# Reading the interface between a minibinder and dihydrofolate reductase

The starting design is an 85-residue helical minibinder that lays its third helix against dihydrofolate reductase from Bacillales.

Target sequence: MLTFIWAQDKDGYIGKDNTMPWRLPADLQHFKKETNGHTIVMGRKTYESIGKALPNRENLVLTRDPNYSLADAKVLYDKAEVLEIARDKQVYITGGAEIYRLFLEDADALVVTHVEAYCGGDTIFPEFDWQNWRLVKREDGVRDEKNDLDYWYGWYEKKTHA

Starting binder: PSAEEMRAAGYTEEEIREAEELVERMLELVEELRERGPSKELAAEMRLVRFQYDIHFGDVIPEELEKLKNKMERLIKEGEKILSQ

Co-folded model of the target and the binder:
């Protein structure tokens, strides 16, 4: 099962300088909770932004560079390898934009954090047709001193008559 | 207390060292902001250090990391104040 997980502002921005333009520690905990015990797939730039593999989940890094290797994560070189793994496991696509774009037509489910602000940035989530997706669960985030924006989580399933 | 309970409650010495390094890096960035004023490069690097701290150390805080968390949060606020001219 292939699930996309990401956060975006009201205009669909997901990044600025290979990180997020907002600070929402609660969203990072939500991300870790959703992916814990499963497999995550990220691009090289996303791995380098995180700085090391995340514990308690299988960390896969997809790149075209055959000389790239990591001590704490498994490096894959082909989209087909990810799809084969996703036949038997829950796999989360965790970014960046190029990795989301590569798997858009293969996604079975979405987990999206909606930041209800115009934060801007330099990277927008790839275009795709939201009409093919049904919201099946919503959870509102709690605003506090460290999470000083309105945000909510949406879980989406692919419609059968996309 | 069992070894399992102690392990579940705490970070390793290496993890504590890594958190200390991020706090020291944030201190360096705040000092550079004070000396040179805001820049796009310093803002981006501050966002990166903040992100790495939040994702690795933001949700589990053993007693020995509480002081580091408080220092990091103070440094983040100081840096953000300088950047928000």
């Amino acid at each position: 099962m292939l699930t996309f997980i990401w956060a975006q502002d009201k205009d669909g921005y997901i990044g600025k300088d290979n990180t997020m333009p907002w600070r929402l520690p609660a969203d990072l905990q939500h991300f870790k909770k959703e992916t814990n015990g499963h497999t995550i797939v990220m691009g090289r730039k996303t791995y380098e932004s995180i700085g090391k593999a995340l514990p308690n989940r299988e960390n896969l890094v997809l790149t075209r560079d055959p000389n790239y290797s990591l001590a704490d994560a498994k490096v894959l070189y082909d989209k087909a390898e990810v799809l084969e793994i996703a036949r038997d496991k829950q796999v989360y696509i965790t970014g960046g934009a190029e990795i989301y774009r590569l798997f858009l037509e293969d996604a079975d489910a979405l987990v999206v954090t909606h930041v209800e602000a115009y934060c801007g940035g330099d990277t927008i989530f790839p275009e795709f047709d939201w009409q093919n997706w049904r919201l099946v669960k919503r959870e509102d985030g709690v605003r506090d001193e460290k999470n000083d924006l309105d945000y909510w989580y949406g879980w989406y399933e692919k419609k059968t008559h996309a | 207390p069992s070894a399992e309970e102690m392990r579940a409650a705490g970070y390793t010495e290496e993890e504590i060292r890594e958190a200390e390094e991020l706090v020291e890096r944030m201190l360096e960035l705040v000092e550079e902001l004070r000396e040179r004023g805001p820049s796009k490069e310093l803002a981006a690097e501050m966002r990166l250090v903040r992100f790495q701290y939040d994702i690795h150390f933001g949700d589990v805080i053993p007693e020995e990391l509480e002081k580091l968390k408080n220092k990091m949060e103070r440094l983040i606020k100081e840096g953000e104040k300088i950047l928000s001219q």

Every structure and binding outcome here is computed, and none has been measured.

At the center, binder F51 nestles among target T19, M20, L28, S49 and I50, while binder I55 rests on target I50 and L54. Binder Q52 and H56 hydrogen-bond to the target backbone. Around them, salt bridges join binder E18 to target K52, binder D54 and E73 to target R23, and binder D59 to target K32.

Each candidate is made from the best design so far, the incumbent, and compared with it.

## K40→Y/H56→M

Should K40→Y/H56→M be avoided? Yes, predicted binding drops sharply. Binder K40 has no steady partner, but H56 hydrogen-bonds to the backbone of target I50 and leans on target K52. Methionine cannot donate that bond, which may explain why the candidate finds no reliable pose, though either mutation could contribute.

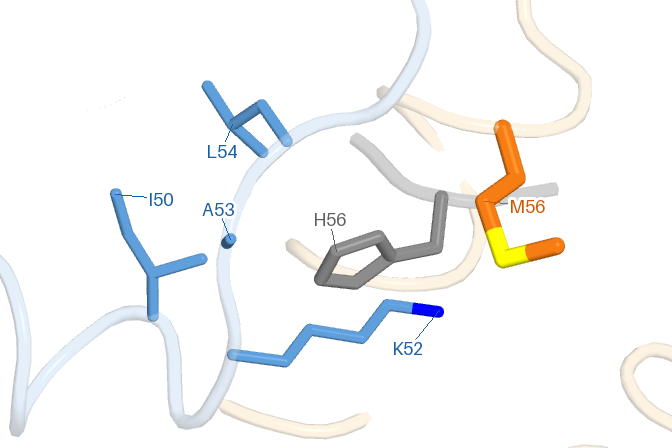
Binder H56→M, with the old side chain in gray, the new one in orange, and target I50, K52, A53 and L54 in blue. These views use one predicted model apiece and draw its polar contacts as dashes; a bond that most other predictions lack is treated as absent in the text.

## E18→A/H56→M

If E18→A/H56→M were made, would binding suffer? Yes, it is predicted to suffer badly, and again no dependable pose emerges. Alanine removes the charge that pairs binder E18 with target K52. Suspicion grows around H56→M, shared with the previous candidate, but neither tests it alone.

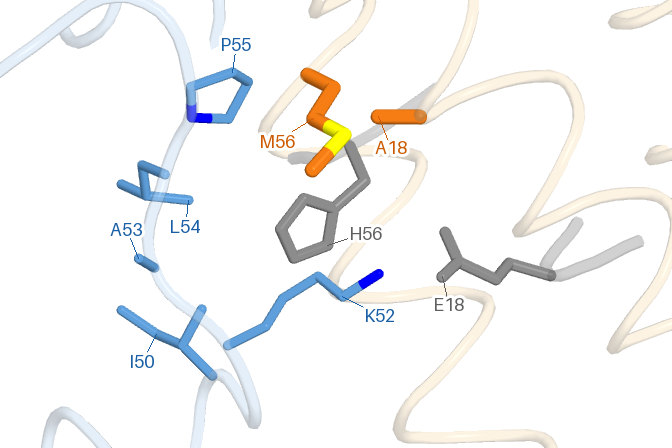
Binder E18→A/H56→M beside target I50, K52 and L54.

## D54→T/D59→L

Does the D54→T/D59→L variant bind more tightly than the incumbent? No, modelled binding is far weaker, and the binder's placement becomes uncertain. The original aspartates form salt bridges with target R23 and K32. Neutral replacements cannot, suggesting that this positive edge of the target favors acidic partners.

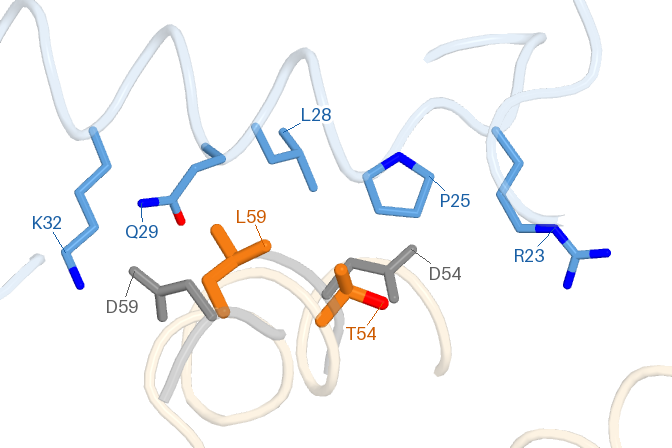
Binder D54→T/D59→L near target R23, L28, Q29 and K32.

## D59→Q/I76→W

Is D59→Q/I76→W worse at binding than the incumbent? Yes, it is predicted to be far worse. Binder Q59 still touches target K32 but gives up the salt bridge and the contact with target Q29. The backbone of binder I55 also loses its hydrogen bond to target K32. Binder position 76 only grazes target R23 before and after, so the missing charge seems the likelier cause.

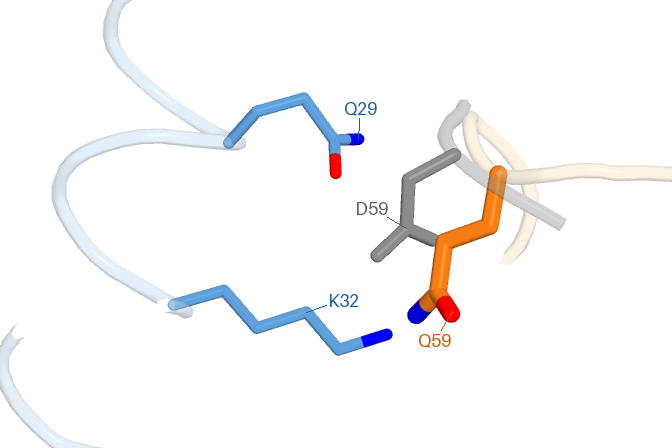
Binder D59→Q beside target Q29 and K32.

## F51→L/I55→N

Should a designer steer clear of F51→L/I55→N? Yes, computed binding falls steeply, leaving no trustworthy pose. Binder F51 and I55 cover the hydrophobic patch of target M20, L28, I50 and L54. Leucine offers less surface than phenylalanine, and polar asparagine is costly to bury, so both may undermine this core.

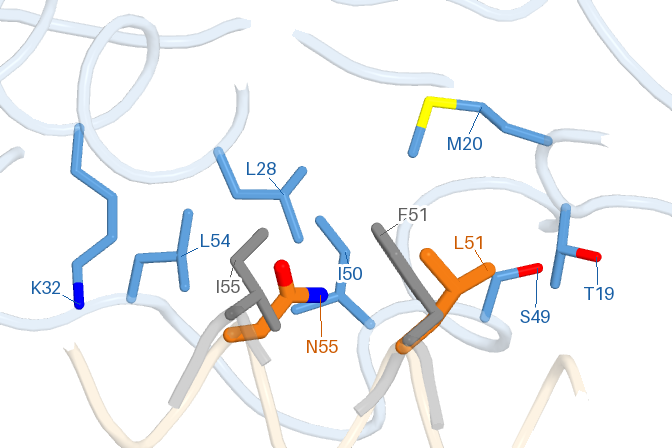
Binder F51→L/I55→N laid onto the earlier pose, among target M20, L28, I50 and L54.

## S2→L/E21→Q

Would binding suffer with S2→L/E21→Q? No, it is predicted to improve. Neither position steadily touches the target before or after. Binder D54 gains packing against target P25, but the contacts offer no clear explanation. Both mutations carry forward in the new incumbent.

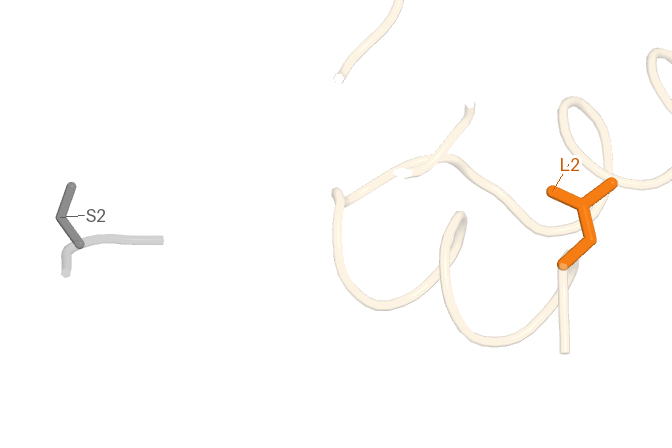
Binder S2→L, with the old binder laid onto the new pose and no target residue close enough to draw.

## E14→K/L27→K

Does E14→K/L27→K hold the target more tightly than the incumbent? No, predicted binding is essentially unchanged. Both positions lie in the binder's second helix and have no lasting target contact in either form, which probably explains why the added positive charge is tolerated. The incumbent stays.

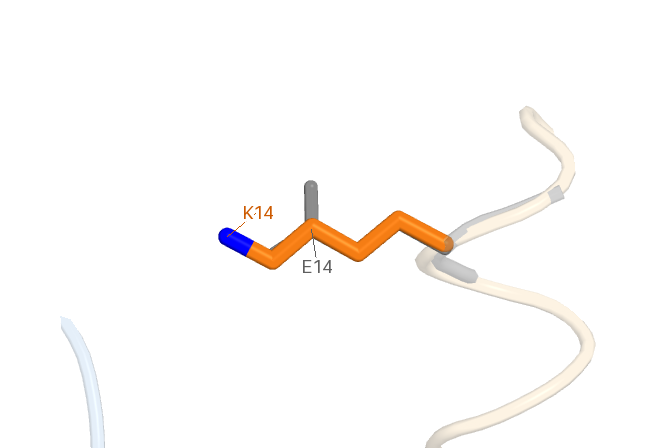
Binder E14→K, with no target residue near enough to show.

## Q52→R/G58→F

Is Q52→R/G58→F a poorer binder than the incumbent? No, it is computed to be about equivalent. Binder R52 keeps the hydrogen bond to the backbone of target S49 and adds one to that of E48. In the binder's loop, F58 packs against target P25 and K146, whereas glycine merely brushed target Q29. The extra contacts bring no evident gain, and neither mutation is kept.

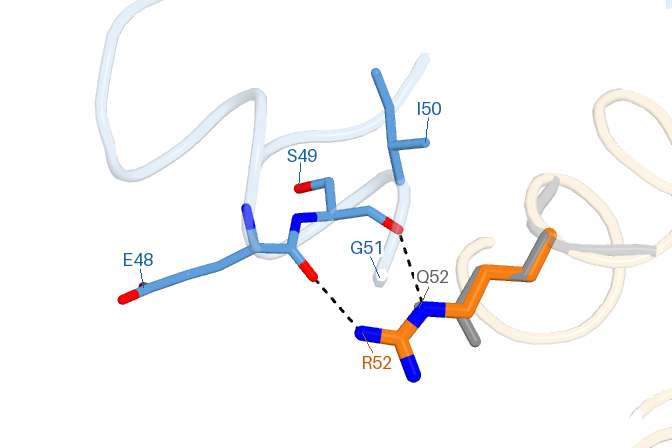
Binder Q52→R alongside target E48, S49, I50 and G51.

## R36→K/K69→Y

Should R36→K/K69→Y be avoided? No, it boosts predicted binding. Binder position 36 has no steady contact either way. In the fourth helix, the incumbent's K69 also lacks a partner, but Y69 lies against target R23, and aromatic rings pair well with arginine's flat, charged end.

Binder E80 gains a salt bridge to target K16, while binder R47 loses its bridge to target D17 and binder L48 leaves target T19. Tyrosine plausibly drives the gain, though it is not tested alone. This candidate becomes the incumbent.

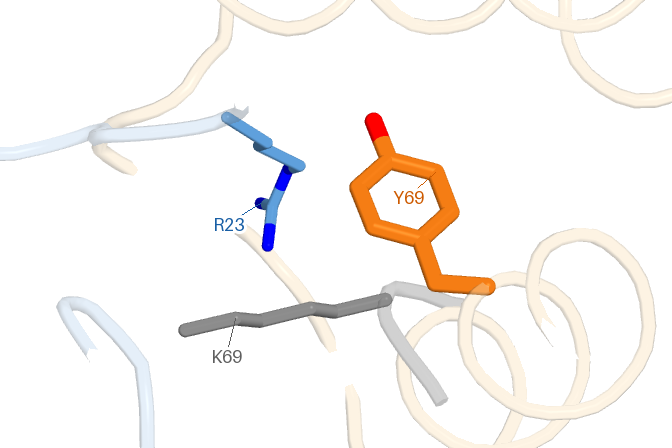
Binder K69→Y beside target R23, with the old binder laid onto the new pose.

## I55→P/E66→D

If I55→P/E66→D were introduced, would binding suffer? Yes, severely in the prediction, which yields no convincing pose. Binder E66 only skims target K146, whereas I55 sits on target I50 and L54. Proline lacks the backbone hydrogen that helices rely on, so it may distort the third helix as well as disturb that packing.

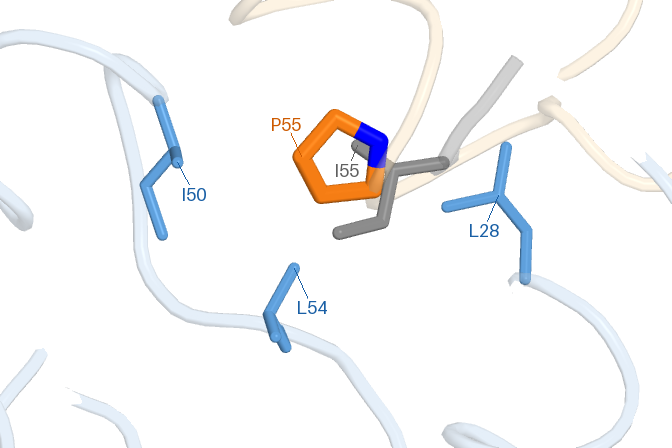
Binder I55→P near target L28, I50 and L54.

## L48→M/F51→A

Does L48→M/F51→A bind more tightly than the incumbent? No, binding is expected to be far weaker. Binder F51 reaches target M20, L28 and I50, while alanine meets only target T19. Binder M48 trades leucine's packing on target S49 for glancing contacts. The space vacated by the ring is probably the main cost.

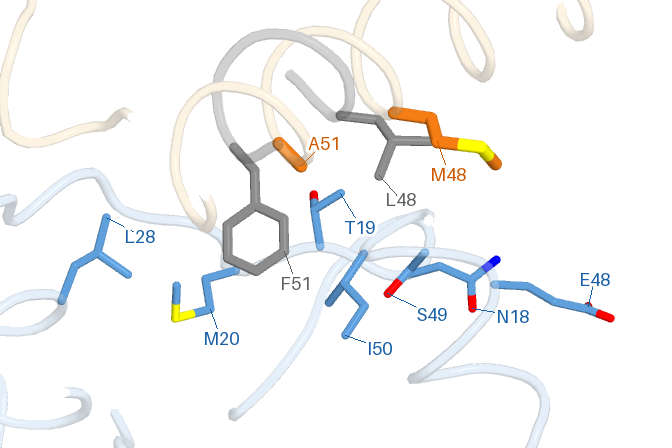
Binder L48→M/F51→A among target T19, M20, L28, S49 and I50.

## R50→W/Q52→N

Is R50→W/Q52→N worse at binding than the incumbent? Yes, its modelled binding is far worse. Tryptophan stays against target R23 and removes a close pairing of positive charges, and asparagine retains the bond to the backbone of target S49, so these contacts do not explain the loss. One clue lies nearby: binder I55 leaves target I50 while gaining a backbone hydrogen bond to target K32.

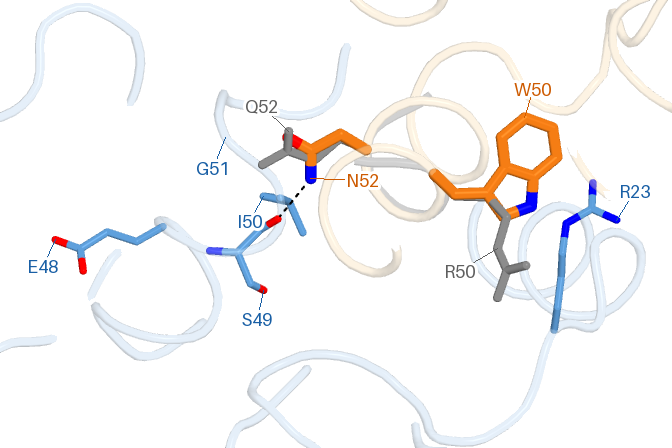
Binder R50→W/Q52→N with target R23, S49 and I50.

## L48→M/I55→Y

Is L48→M/I55→Y best avoided? Yes, predicted binding drops. Binder Y55 keeps target L54, reaches target F31 and K32, and hydrogen-bonds to target R57, but leaves target I50. The pose shifts, binder M48 moves onto target I50 and G51, and binder E18 loses its salt bridge with target K52. Tyrosine may be too bulky to fit without displacing the helix.

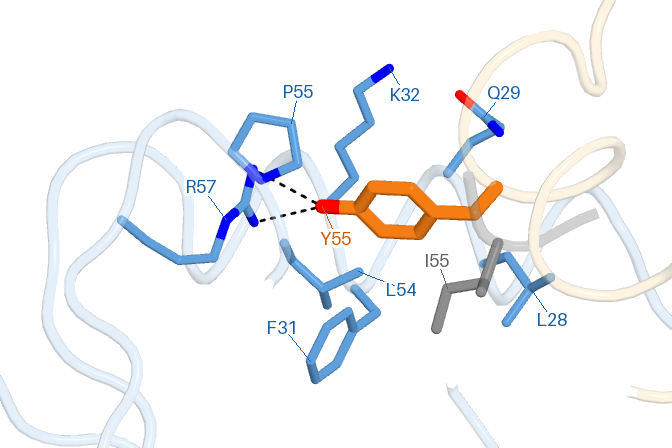
Binder I55→Y among target Q29, F31, K32, L54 and R57.

## I55→L/E66→F

If I55→L/E66→F were made, would binding suffer? No, it is predicted to hold steady. Binder L55 preserves contact with target I50 and L54 and extends to target L28, F31 and K32. Binder F66 settles against target E145 and K146, where glutamate hardly reached. Leucine's similar size and hydrophobicity probably suit the site, but the incumbent stays.

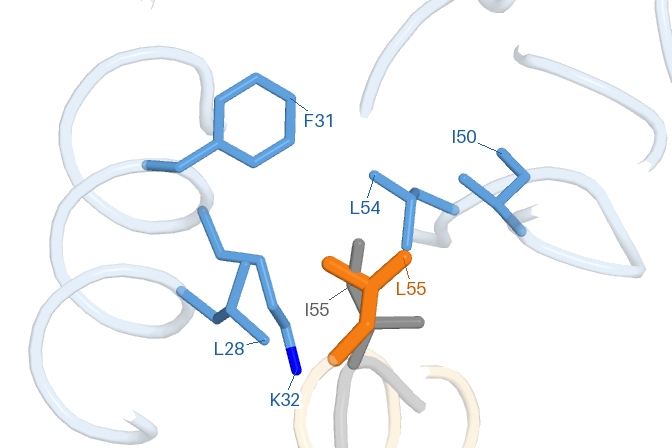
Binder I55→L among target L28, F31, K32, I50 and L54.

## R47→Q/G58→D

Does R47→Q/G58→D bind more tightly than the incumbent? No, computed binding is weaker. Binder Q47 removes a positive charge near target K16, and binder D58 gains a hydrogen bond to target Q29 and a salt bridge to target K32. Yet binder I55 again leaves target I50, so gains at the rim may come at the core's expense.

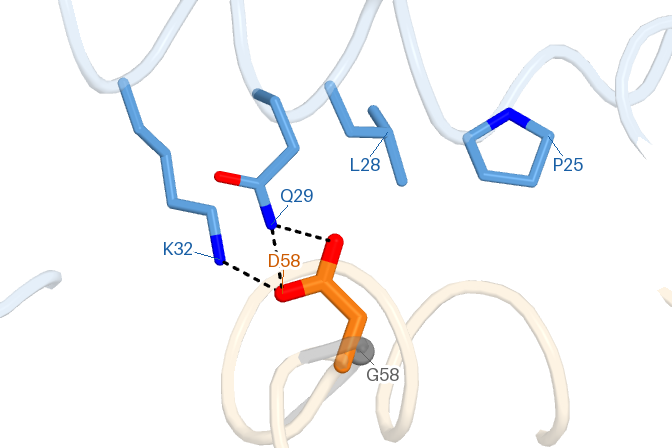
Binder G58→D near target P25, L28, Q29 and K32.

## What this target wants

The best design carries S2→L/E21→Q/R36→K/K69→Y. It is predicted to bind far better than the start, with a confidently modelled interface.

Final binder: PLAEEMRAAGYTEEEIREAEQLVERMLELVEELREKGPSKELAAEMRLVRFQYDIHFGDVIPEELEKLYNKMERLIKEGEKILSQ

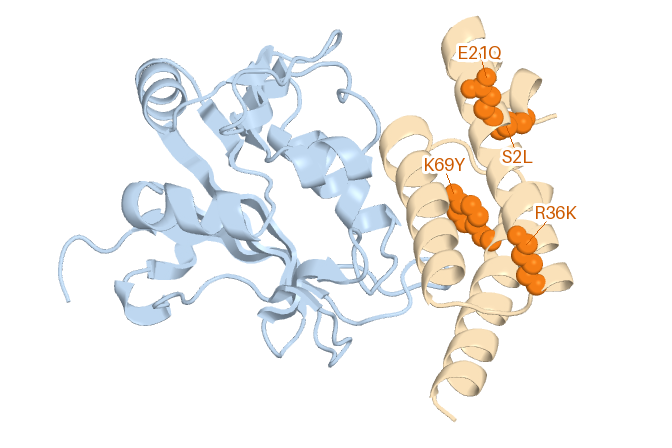
The final complex, with the target in pale blue, the binder in pale orange, and side chains that differ from the start as orange spheres.

The predictions favor a hydrophobic center on the binder's third helix: a large ring at position 51 against target M20, L28 and I50, and isoleucine or leucine at 55 against target I50 and L54. Beside it, they favor hydrogen-bond donors facing the target backbone, with glutamine or arginine at binder position 52 and histidine at 56.

At the rim, they favor keeping binder E18, D54 and E80 opposite target K52, R23 and K16, respectively, with binder Y69 also against target R23. Binder D59 seems worth retaining, although its starting salt bridge is not among the final contacts.

Because the mutations come in pairs, individual blame is an inference. Still, the predictions argue against shrinking binder F51, placing proline, asparagine or tyrosine at 55, replacing H56 with methionine, or neutralizing the acidic rim. They give little reason to chase extra contacts, especially when binder position 55 loses touch with target I50.